Tuning a nanobody against an acyl carrier protein

The surface this nanobody covers on its target, an acyl carrier protein from Enterobacterales, includes a short strand with hydrophobic surroundings, an acidic and partly helical stretch, and a neighbouring loop. All structures here are predictions, and each change in binding is a computational model's judgement of a predicted interface, with nothing measured.

Target sequence: MSQVTDTAVRDFVKNELPLVTTLFLKKVDVDDQFALQELHEADDLAEMAAKYFSRFNVQSAPFSLENYFPWKTPTLLCRKPINQDKKPLTINMFIESARAGKWLYG

Starting nanobody: QVQLVESGGGLVQPGGSLRLSCAASGFTLSNYINIWVRQAPGKGPEWIAYINKGYIVHRDDSTKGRFTISRDNAKNTLYLQMTSLKPEDTALYYCARREVQYPGLDYRGPGTQVTVSS

Predicted complex (target, then binder):
């Protein structure tokens, strides 16, 4: 499981989410620690996660979108760092949960 | 007072190009998620692409590489550049806005018809 699973999980998560580009059509690439909520809305992340649980035989309890959304976004008038009161959802969390066979983060 | 008005649709031959415009009034486009959606008769709405936080999210694989969303903030106008048009692209095309932190669309325009036929 673990020897092939990390790359397979990373590629799956990236491919099951919509393509994101800058306004100049340059692809936005993310590392395993990036909070996916910064680029993606809850419905897209929920759809990907459901497919992930099935594809990698990962038990989904206790996964709940309530732990990850709503995700706060900056207003156009304020560029201060935002203190999130929800957990980041990262590719690494999907990788670690696939290694464990169950969702580890709530 | 919020208005979204599409223009630029019409009849075009396969392989042709069109540029759709969506003029917004009563709000500033850059404060919202801006979406192009199409709906063919008897089918559900298909989200083509949207602009969120200065990023483009490309939702529809069938139009990927052929349709490009863009925004002119000075004109408060959203665009959809369509190339290599196919008969299956025939649909009502409309723009919409969505609050950044809430799911769903809160306003849409009446749409502009695109018909691709020889």
């Amino acid at each position: 499981m673990s020897q092939v699973t990390d790359t397979a999980v990373r590629d799956f998560v990236k491919n099951e989410l919509p393509l994101v580009t800058t306004l100049f059509l340059k692809k936005v690439d993310v590392d395993d620690q990036f909070a996916l909520q910064e680029l993606h809305e809850a419905d897209d992340l929920a759809e990907m996660a459901a497919k992930y649980f099935s594809r990698f035989n990962v038990q989904s309890a206790p996964f709940s979108l309530e732990n990850y959304f709503p995700w706060k976004t900056p207003t156009l008038l304020c560029r201060k760092p935002i203190n999130q009161d929800k957990k980041p959802l990262t590719i690494n969390m999907f990788i670690e949960s696939a290694r464990a066979g169950k969702w580890l983060y709530g | 007072q919020v208005q979204l008005v599409e223009s630029g649709g019409g009849l075009v031959q396969p392989g042709g190009s069109l540029r759709l415009s969506c003029a917004a009034s009563g709000f500033t486009l850059s404060n919202y998620i801006n979406i192009w959606v199409r709906q063919a008769p008897g089918k559900g709405p298909e989200w083509i692409a949207y602009i969120n936080k200065g990023y483009i999210v490309h939702r529809d694989d069938s139009t990927k590489g052929r349709f490009t969303i863009s925004r002119d903030n000075a004109k408060n106008t959203l665009y959809l550049q369509m190339t290599s048009l196919k008969p299956e692209d025939t649909a009502l095309y409309y723009c919409a806005r969505r609050e950044v932190q809430y799911p769903g669309l809160d306003y849409r325009g009446p749409g502009t018809q695109v018909t691709v036929s020889s």

Numbering runs sequentially along each chain. At the start, binder Ile56 and His58 in CDR2 pair backbone to backbone with target Thr21 and Leu19, while binder Arg59 and Arg98 form salt bridges with target Asp44 and Glu41, respectively. Each variant is made from, and compared with, the best design so far, called the parent.

Variant 1. S30T in CDR1 and Q101N in CDR3 replace a serine that grazes target Leu76 and a glutamine that skims target Trp71 and Lys72. The modelled interface improves, and this variant becomes the parent. Asn101 rests against target Pro70 and hydrogen-bonds to the Trp71 backbone. Binder Thr30 stays marginal, and Asn31 loosens from target Leu76. The shorter amide may fit the loop better, although neither replacement is tested alone.

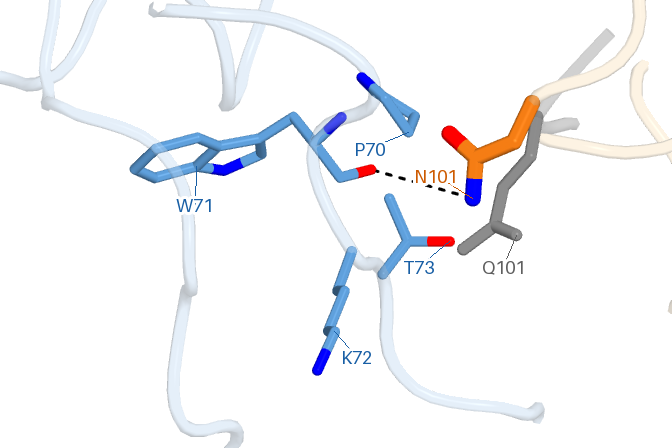
Q101N beside target Pro70 to Thr73, with the old side chain gray, the new one orange and target residues blue. Throughout, dashed lines are the polar contacts of just the one model drawn; only those that persist from model to model count as bonds in the text.

Variant 2. N52K puts lysine in place of a CDR2 asparagine that hydrogen-bonds to target Glu41. Predicted binding is stronger, and the replacement is carried forward. Lys52 forms a salt bridge with Glu41 and a hydrogen bond to the backbone of target Gln37, while binder Lys53 gains a salt bridge with target Glu38. A long, positive side chain probably suits this acidic stretch in both reach and charge.

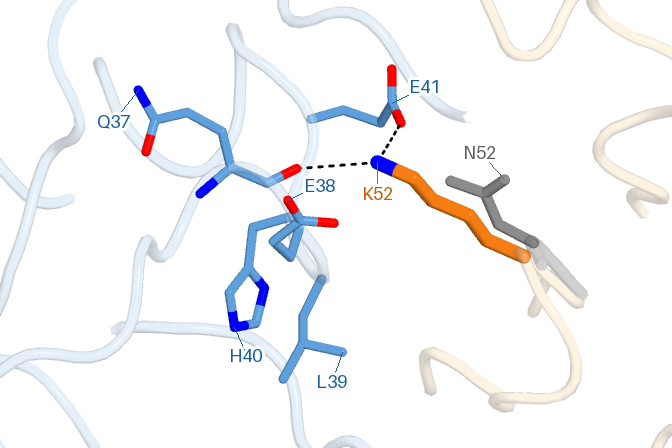
N52K with target residues Gln37 to Glu41.

Variant 3. N31H changes a CDR1 asparagine that now only brushes target Leu76. Predicted binding is about the same, so the parent stays. His31 makes similarly faint contact with target Thr75, which suggests that neither side chain contributes much at this edge.

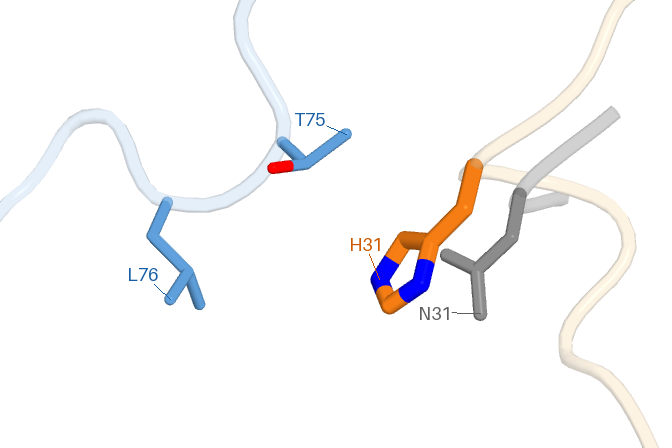
N31H near target Thr75 and Leu76.

Variant 4. G104E adds an acidic side chain at a CDR3 glycine with no consistent target contact. The modelled interface is essentially unchanged, and the parent is kept. Glu104 does not engage the target either, so its charge probably lies too far away to matter.

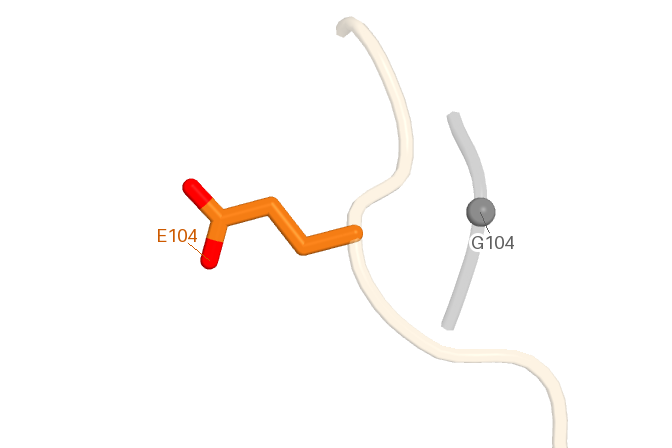
G104E, with no target residue close enough to be drawn.

Variant 5. V100P replaces a CDR3 valine lying against target Thr73. Predicted binding holds level, and the replacement is not adopted. Pro100 only grazes target Glu41 and Thr73, implying that the valine's packing is worth little.

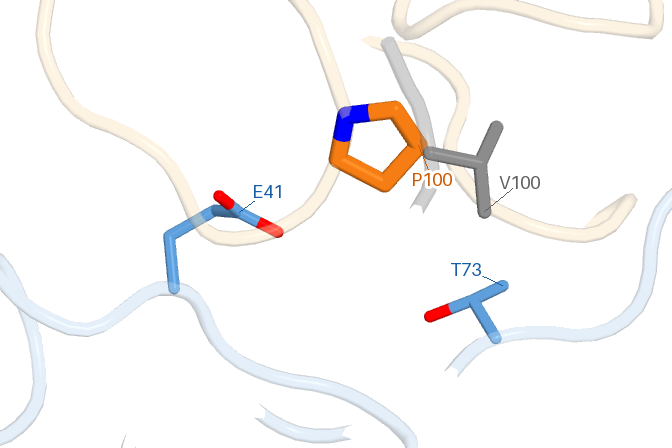
V100P beside target Glu41 and Thr73.

Variant 6. I56L and N101I come together. Binder Ile56 pairs with the backbone of target Thr21 and leans on Leu23; binder Asn101, in the current parent, hydrogen-bonds to the backbone of target Thr73. The modelled interface deteriorates, and both are dropped. Leu56 keeps the pairing and touches target Thr22 and Leu23, but binder Ile51 loses Leu23. Ile101, whose side chain cannot hydrogen-bond, merely brushes target Pro70. Either the missing bond or the altered packing could be responsible.

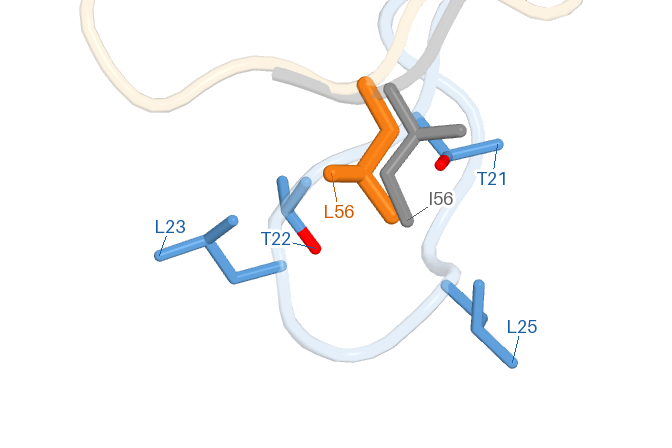
I56L among target Thr21, Thr22, Leu23 and Leu25.

Variant 7. N31D and N101Q alter the asparagine that skims target Leu76 and the one bonded to the target's Thr73 backbone. There is no appreciable change in predicted binding, and the parent remains. Gln101 preserves that bond, Asp31 has no lasting contact, and binder Arg59 adds a salt bridge with target Asp43. Either amide seems workable at position 101 in this setting, a reason for caution in crediting Q101N for variant 1.

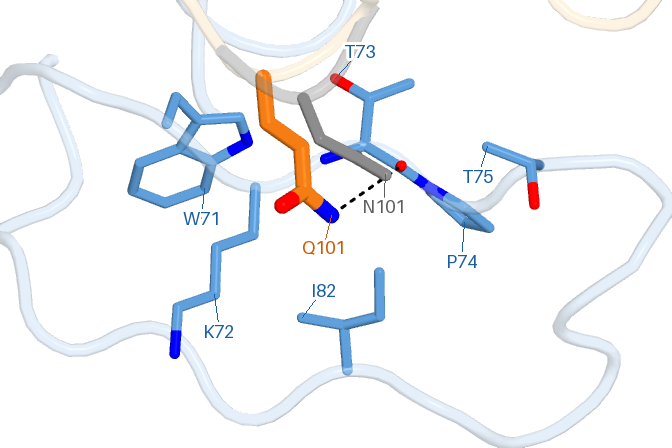
N101Q with target Trp71 to Thr75 and Ile82.

Variant 8. H58W, R98K and V100P span CDR2 and CDR3. His58 packs against and hydrogen-bonds to target Leu19 and Thr21, Arg98 has no stable contact in this parent, and Val100 touches target Thr73. The modelled interface comes out about even, so none is kept. Trp58 retains the hydrogen bonds and shifts its packing from target Thr21 to Leu25. Lys98 bridges to target Glu41 and Asp43, and binder Trp47 and Tyr50 gain contacts there. However, Pro100 loses target Thr73, and binder Ile51 loses target Leu23. Gains and losses may cancel.

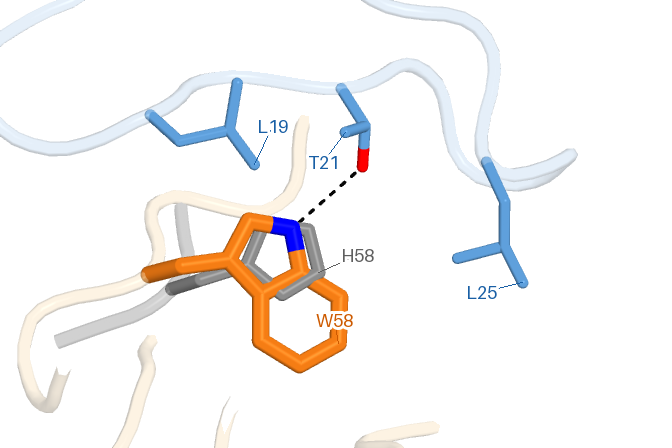
H58W next to target Leu19, Thr21 and Leu25.

Variant 9. N31Y, I51Y and N101R enlarge residues that, respectively, graze target Leu76, rest on Leu23 and bond to the Thr73 backbone. Predicted binding is far weaker, and the variant is discarded. Tyr31 lies against target Thr75 and Tyr51 still meets target Leu23, but Arg101 only skims the loop, without the hydrogen bond. That loss and the added bulk may contribute, though the contacts do not explain so large a fall.

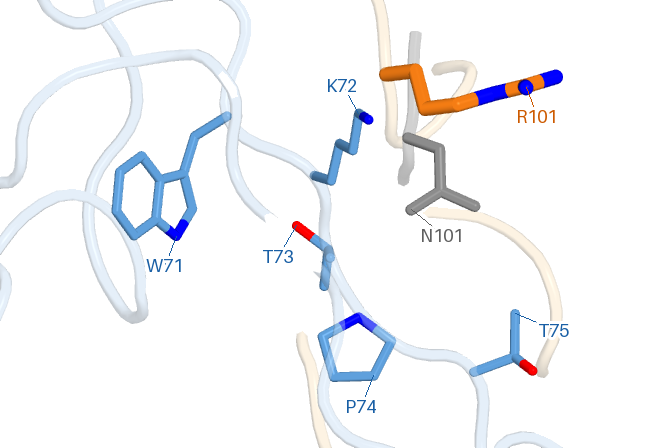
N101R alongside target Trp71 to Thr75.

Variant 10. I33T changes a CDR1 isoleucine lying against target Glu41, while R98K and E99D change CDR3 residues without stable contacts. The modelled interface improves, giving a new parent with all three. Thr33 keeps the packing and adds a hydrogen bond to Glu41. Lys98 meets the same glutamate and forms a salt bridge with target Asp43, while Asp99 stays unengaged. Binder Trp47, Tyr50 and Lys52 gain contacts along the acidic stretch, as Val100 leaves target Thr73. A hydroxyl and an amine plausibly complement these carboxylates, but this variant cannot separate their shares.

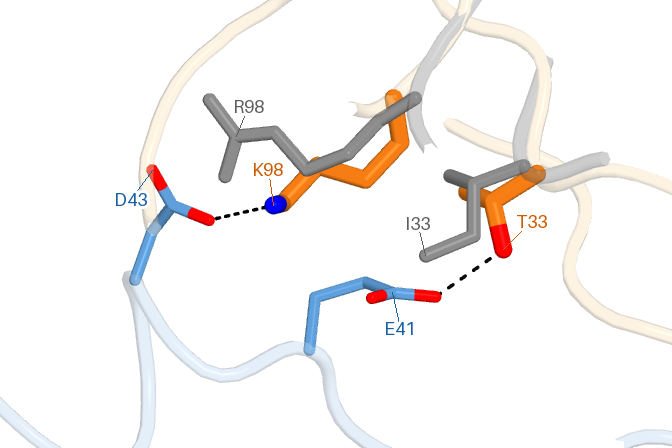
R98K and I33T near target Glu41 and Asp43, with the old binder laid onto the new pose.

Variant 11. Y50T, N101R and P103Q are combined. Tyr50 in CDR2 packs against and hydrogen-bonds to target Glu41 and Asp44; in CDR3, Asn101 now brushes target Pro70 and Pro103 sits on target Asp43 and Leu65. The modelled interface deteriorates sharply, and the parent stands. None of the new residues holds a contact, and binder Trp47 and Lys52 also lose packing. Threonine is probably too short to stand in for tyrosine, and removing proline may loosen CDR3.

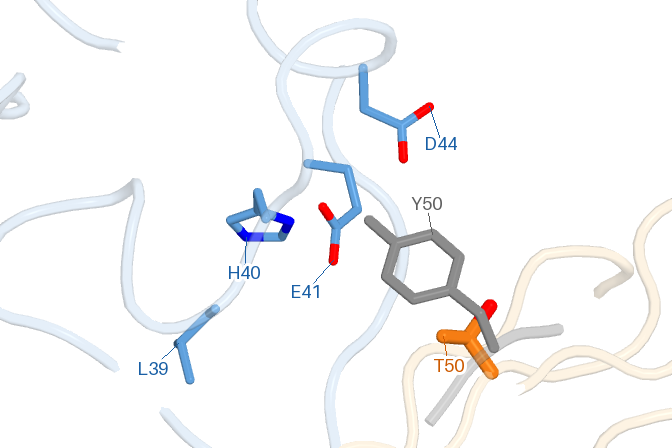
Y50T with target Leu39, His40, Glu41 and Asp44.

Variant 12. G54E, R59T and V100A replace a CDR2 glycine paired with the backbone of target Leu23, an arginine that touches target Pro18 and bridges to Asp44 and Glu47, and a valine grazing target Pro70. Predicted binding weakens, so all are dropped. Glu54 keeps the pairing and packs against target Leu23 and Leu76, while Ala100 remains peripheral. Thr59 retains only target Pro18, and binder Thr33 and Trp47 lose their contacts. The missing salt bridges are a likely cause, though not an isolated one.

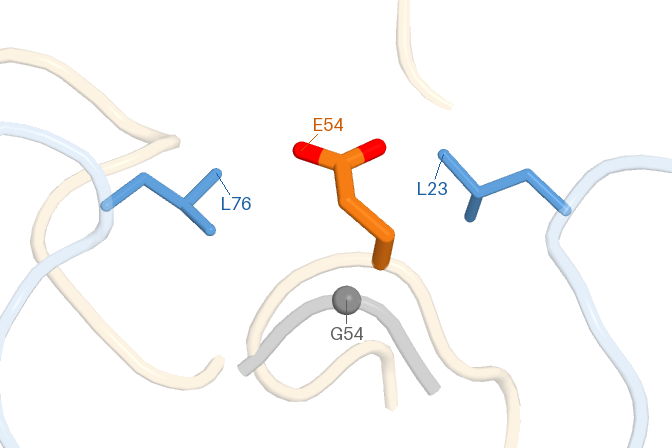
G54E beside target Leu23 and Leu76.

Variant 13. Y50D and I56E put acids in place of the tyrosine on target Glu41 and Asp44 and the isoleucine on target Thr21 and Leu23. Predicted binding is much weaker, and neither is retained. The binder cannot be placed reliably, so no new contacts can be read. Plausibly, Asp50 repels the acidic stretch while Glu56 brings charge to a hydrophobic spot.

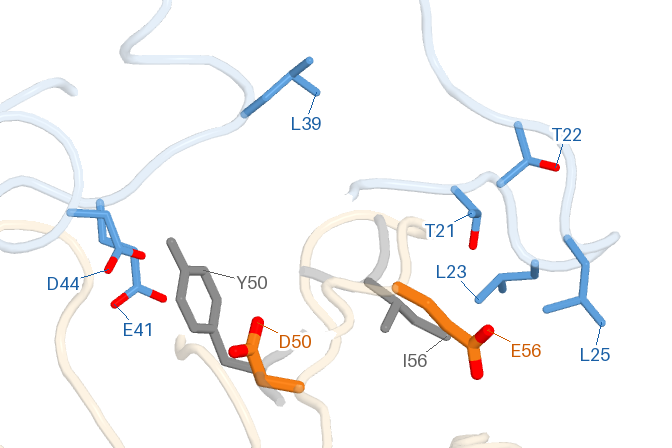
I56E and Y50D with target residues including Thr21, Leu23, Glu41 and Asp44.

Variant 14. R59L alone replaces the arginine that rests on target Pro18 and pairs with Asp44 and Glu47. The modelled interface deteriorates badly, and the parent keeps its arginine. Leu59 still touches Pro18, but the salt bridges vanish, as does the backbone bond between binder Gly54 and target Leu23. Hydrophobic contact apparently cannot substitute for charge here.

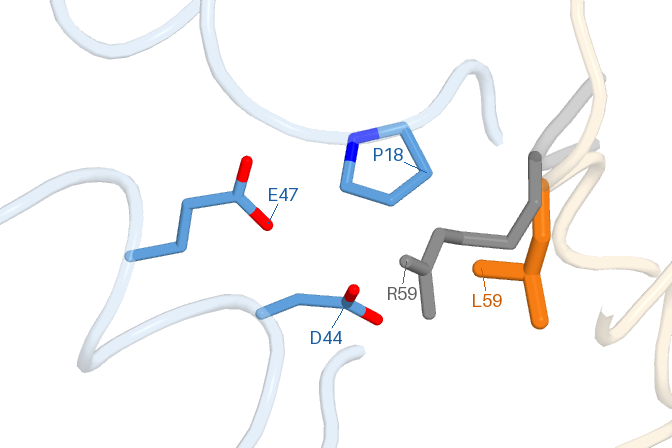
R59L near target Pro18, Asp44 and Glu47.

Variant 15. T33K and Y55L change the threonine bonded to target Glu41 and a CDR2 tyrosine nestled against target Val20, Val28 and Leu39. The result is weaker predicted binding, and the variant is set aside. Lys33 forms a salt bridge with Glu41, but binder Tyr50 loses that glutamate and Trp47 loses target Asp43. Leu55 reaches only target Val20 and Thr22. Despite some gains elsewhere, poorer hydrophobic coverage or crowding around Glu41 may outweigh the new charge pair.

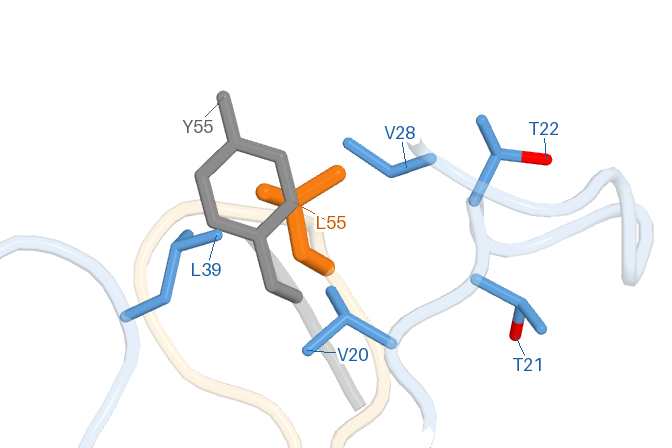
Y55L among target Val20, Thr21, Thr22, Val28 and Leu39.

Variant 16. R59N puts a short, neutral amide where arginine meets target Pro18, Asp44 and Glu47. Predicted binding falls steeply, leaving the parent in place. No trustworthy arrangement of the complex emerges. Taken with the leucine and threonine variants, this suggests that position 59 needs reach and positive charge, and that polarity alone is insufficient.

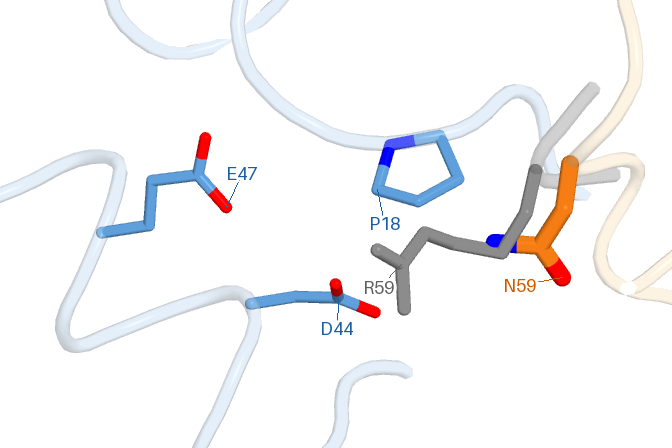
R59N with target Pro18, Asp44 and Glu47.

Variant 17. H58S shrinks the histidine that lies on target Leu19 and Thr21 and hydrogen-bonds to both. The modelled interface deteriorates greatly, and histidine stays. Ser58 preserves only the backbone pairing with Leu19, and several contacts shift elsewhere. Since tryptophan is tolerated in variant 8, albeit with other replacements, this position seems to need a ring that can both pack and hydrogen-bond.

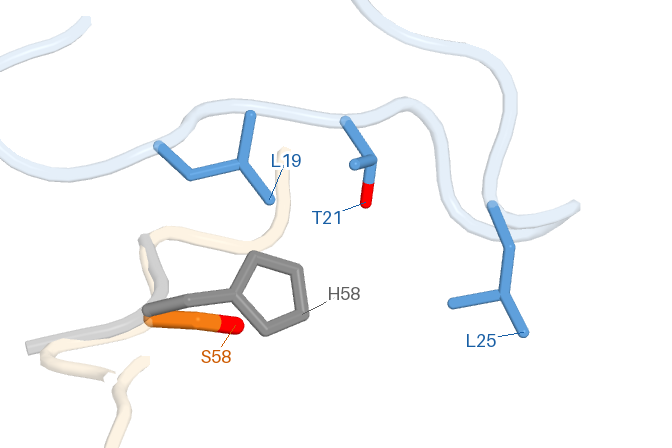
H58S beside target Leu19, Thr21 and Leu25.

Variant 18. I51V, Y55E and P103N replace the isoleucine on target Leu23, the tyrosine on target Val20, Val28 and Leu39, and the proline on target Asp43 and Leu65. Predicted binding is far weaker, and none goes forward. The binder's placement is too uncertain to assign contacts. A carboxylate facing a hydrophobic patch is a reasonable suspect, but the other replacements may share the cost.

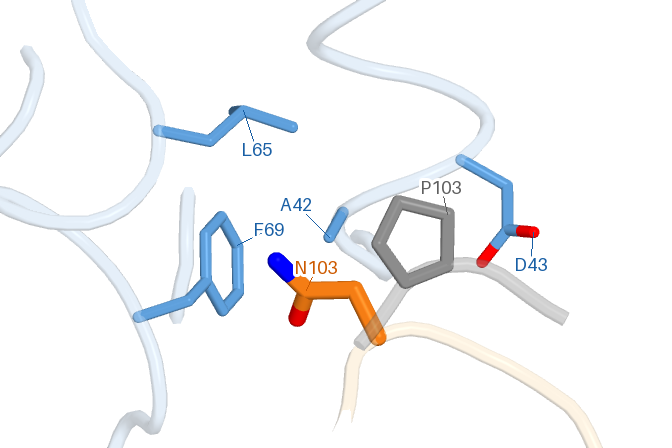
P103N near target Ala42, Asp43, Leu65 and Phe69, with the variant laid onto the parent's pose.

Variant 19. T33I restores the original isoleucine where threonine packs against and hydrogen-bonds to target Glu41. The modelled interface deteriorates, so threonine is retained. Ile33 hardly reaches Glu41, binder Tyr50 loses its hydrogen bonds, and Trp47 leaves target Asp43. This reversal isolates one replacement from variant 10: Thr33 helps in this background, probably because its small, polar side chain bonds to the glutamate and lets its neighbours settle.

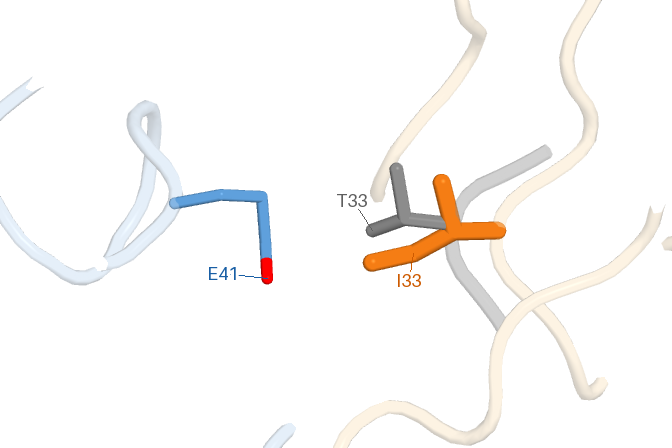
T33I next to target Glu41.

The best design overall is variant 10, which carries S30T, I33T, N52K, R98K, E99D and Q101N. Its predicted binding is far stronger than that of the starting nanobody, and its interface is modelled with confidence.

Final nanobody: QVQLVESGGGLVQPGGSLRLSCAASGFTLTNYTNIWVRQAPGKGPEWIAYIKKGYIVHRDDSTKGRFTISRDNAKNTLYLQMTSLKPEDTALYYCARKDVNYPGLDYRGPGTQVTVSS

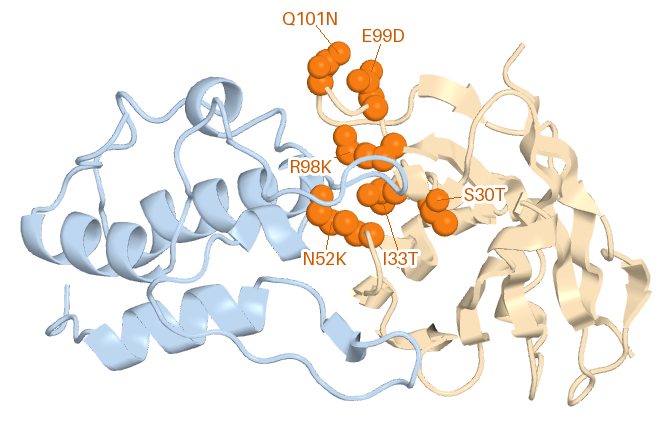
The whole final complex, with the target pale blue, the binder pale orange and the side chains that differ from the start as orange spheres.

Against this target, the predictions favor an interface carried mainly by CDR2. Binder Gly54, Ile56 and His58 pair with the backbone of target Leu23, Thr21 and Leu19. Around that pairing, the favored design has hydrophobic side chains at positions 51 and 56 against target Leu23, a tyrosine at 55 covering target Val20, Val28 and Leu39, and a hydrogen-bonding ring at 58.

Along the acidic stretch, the predictions favor well-placed positive charges and hydroxyls: Lys52 and Thr33 for target Glu41, Arg59 for target Asp44 and Glu47, Lys98 for target Asp43, and Tyr50 across target Glu41 and Asp44. Single replacements support the choices at binder positions 33, 52, 58 and 59, while the rest, including Pro103, rely on contacts and combined changes. Positions 31, 100 and 104 appear tolerant in the earlier parent. The changes to avoid are removing the charge at 59, shrinking 58 and returning 33 to isoleucine, and, less certainly, placing acids at 50, 55 or 56 or giving up the amide at 101.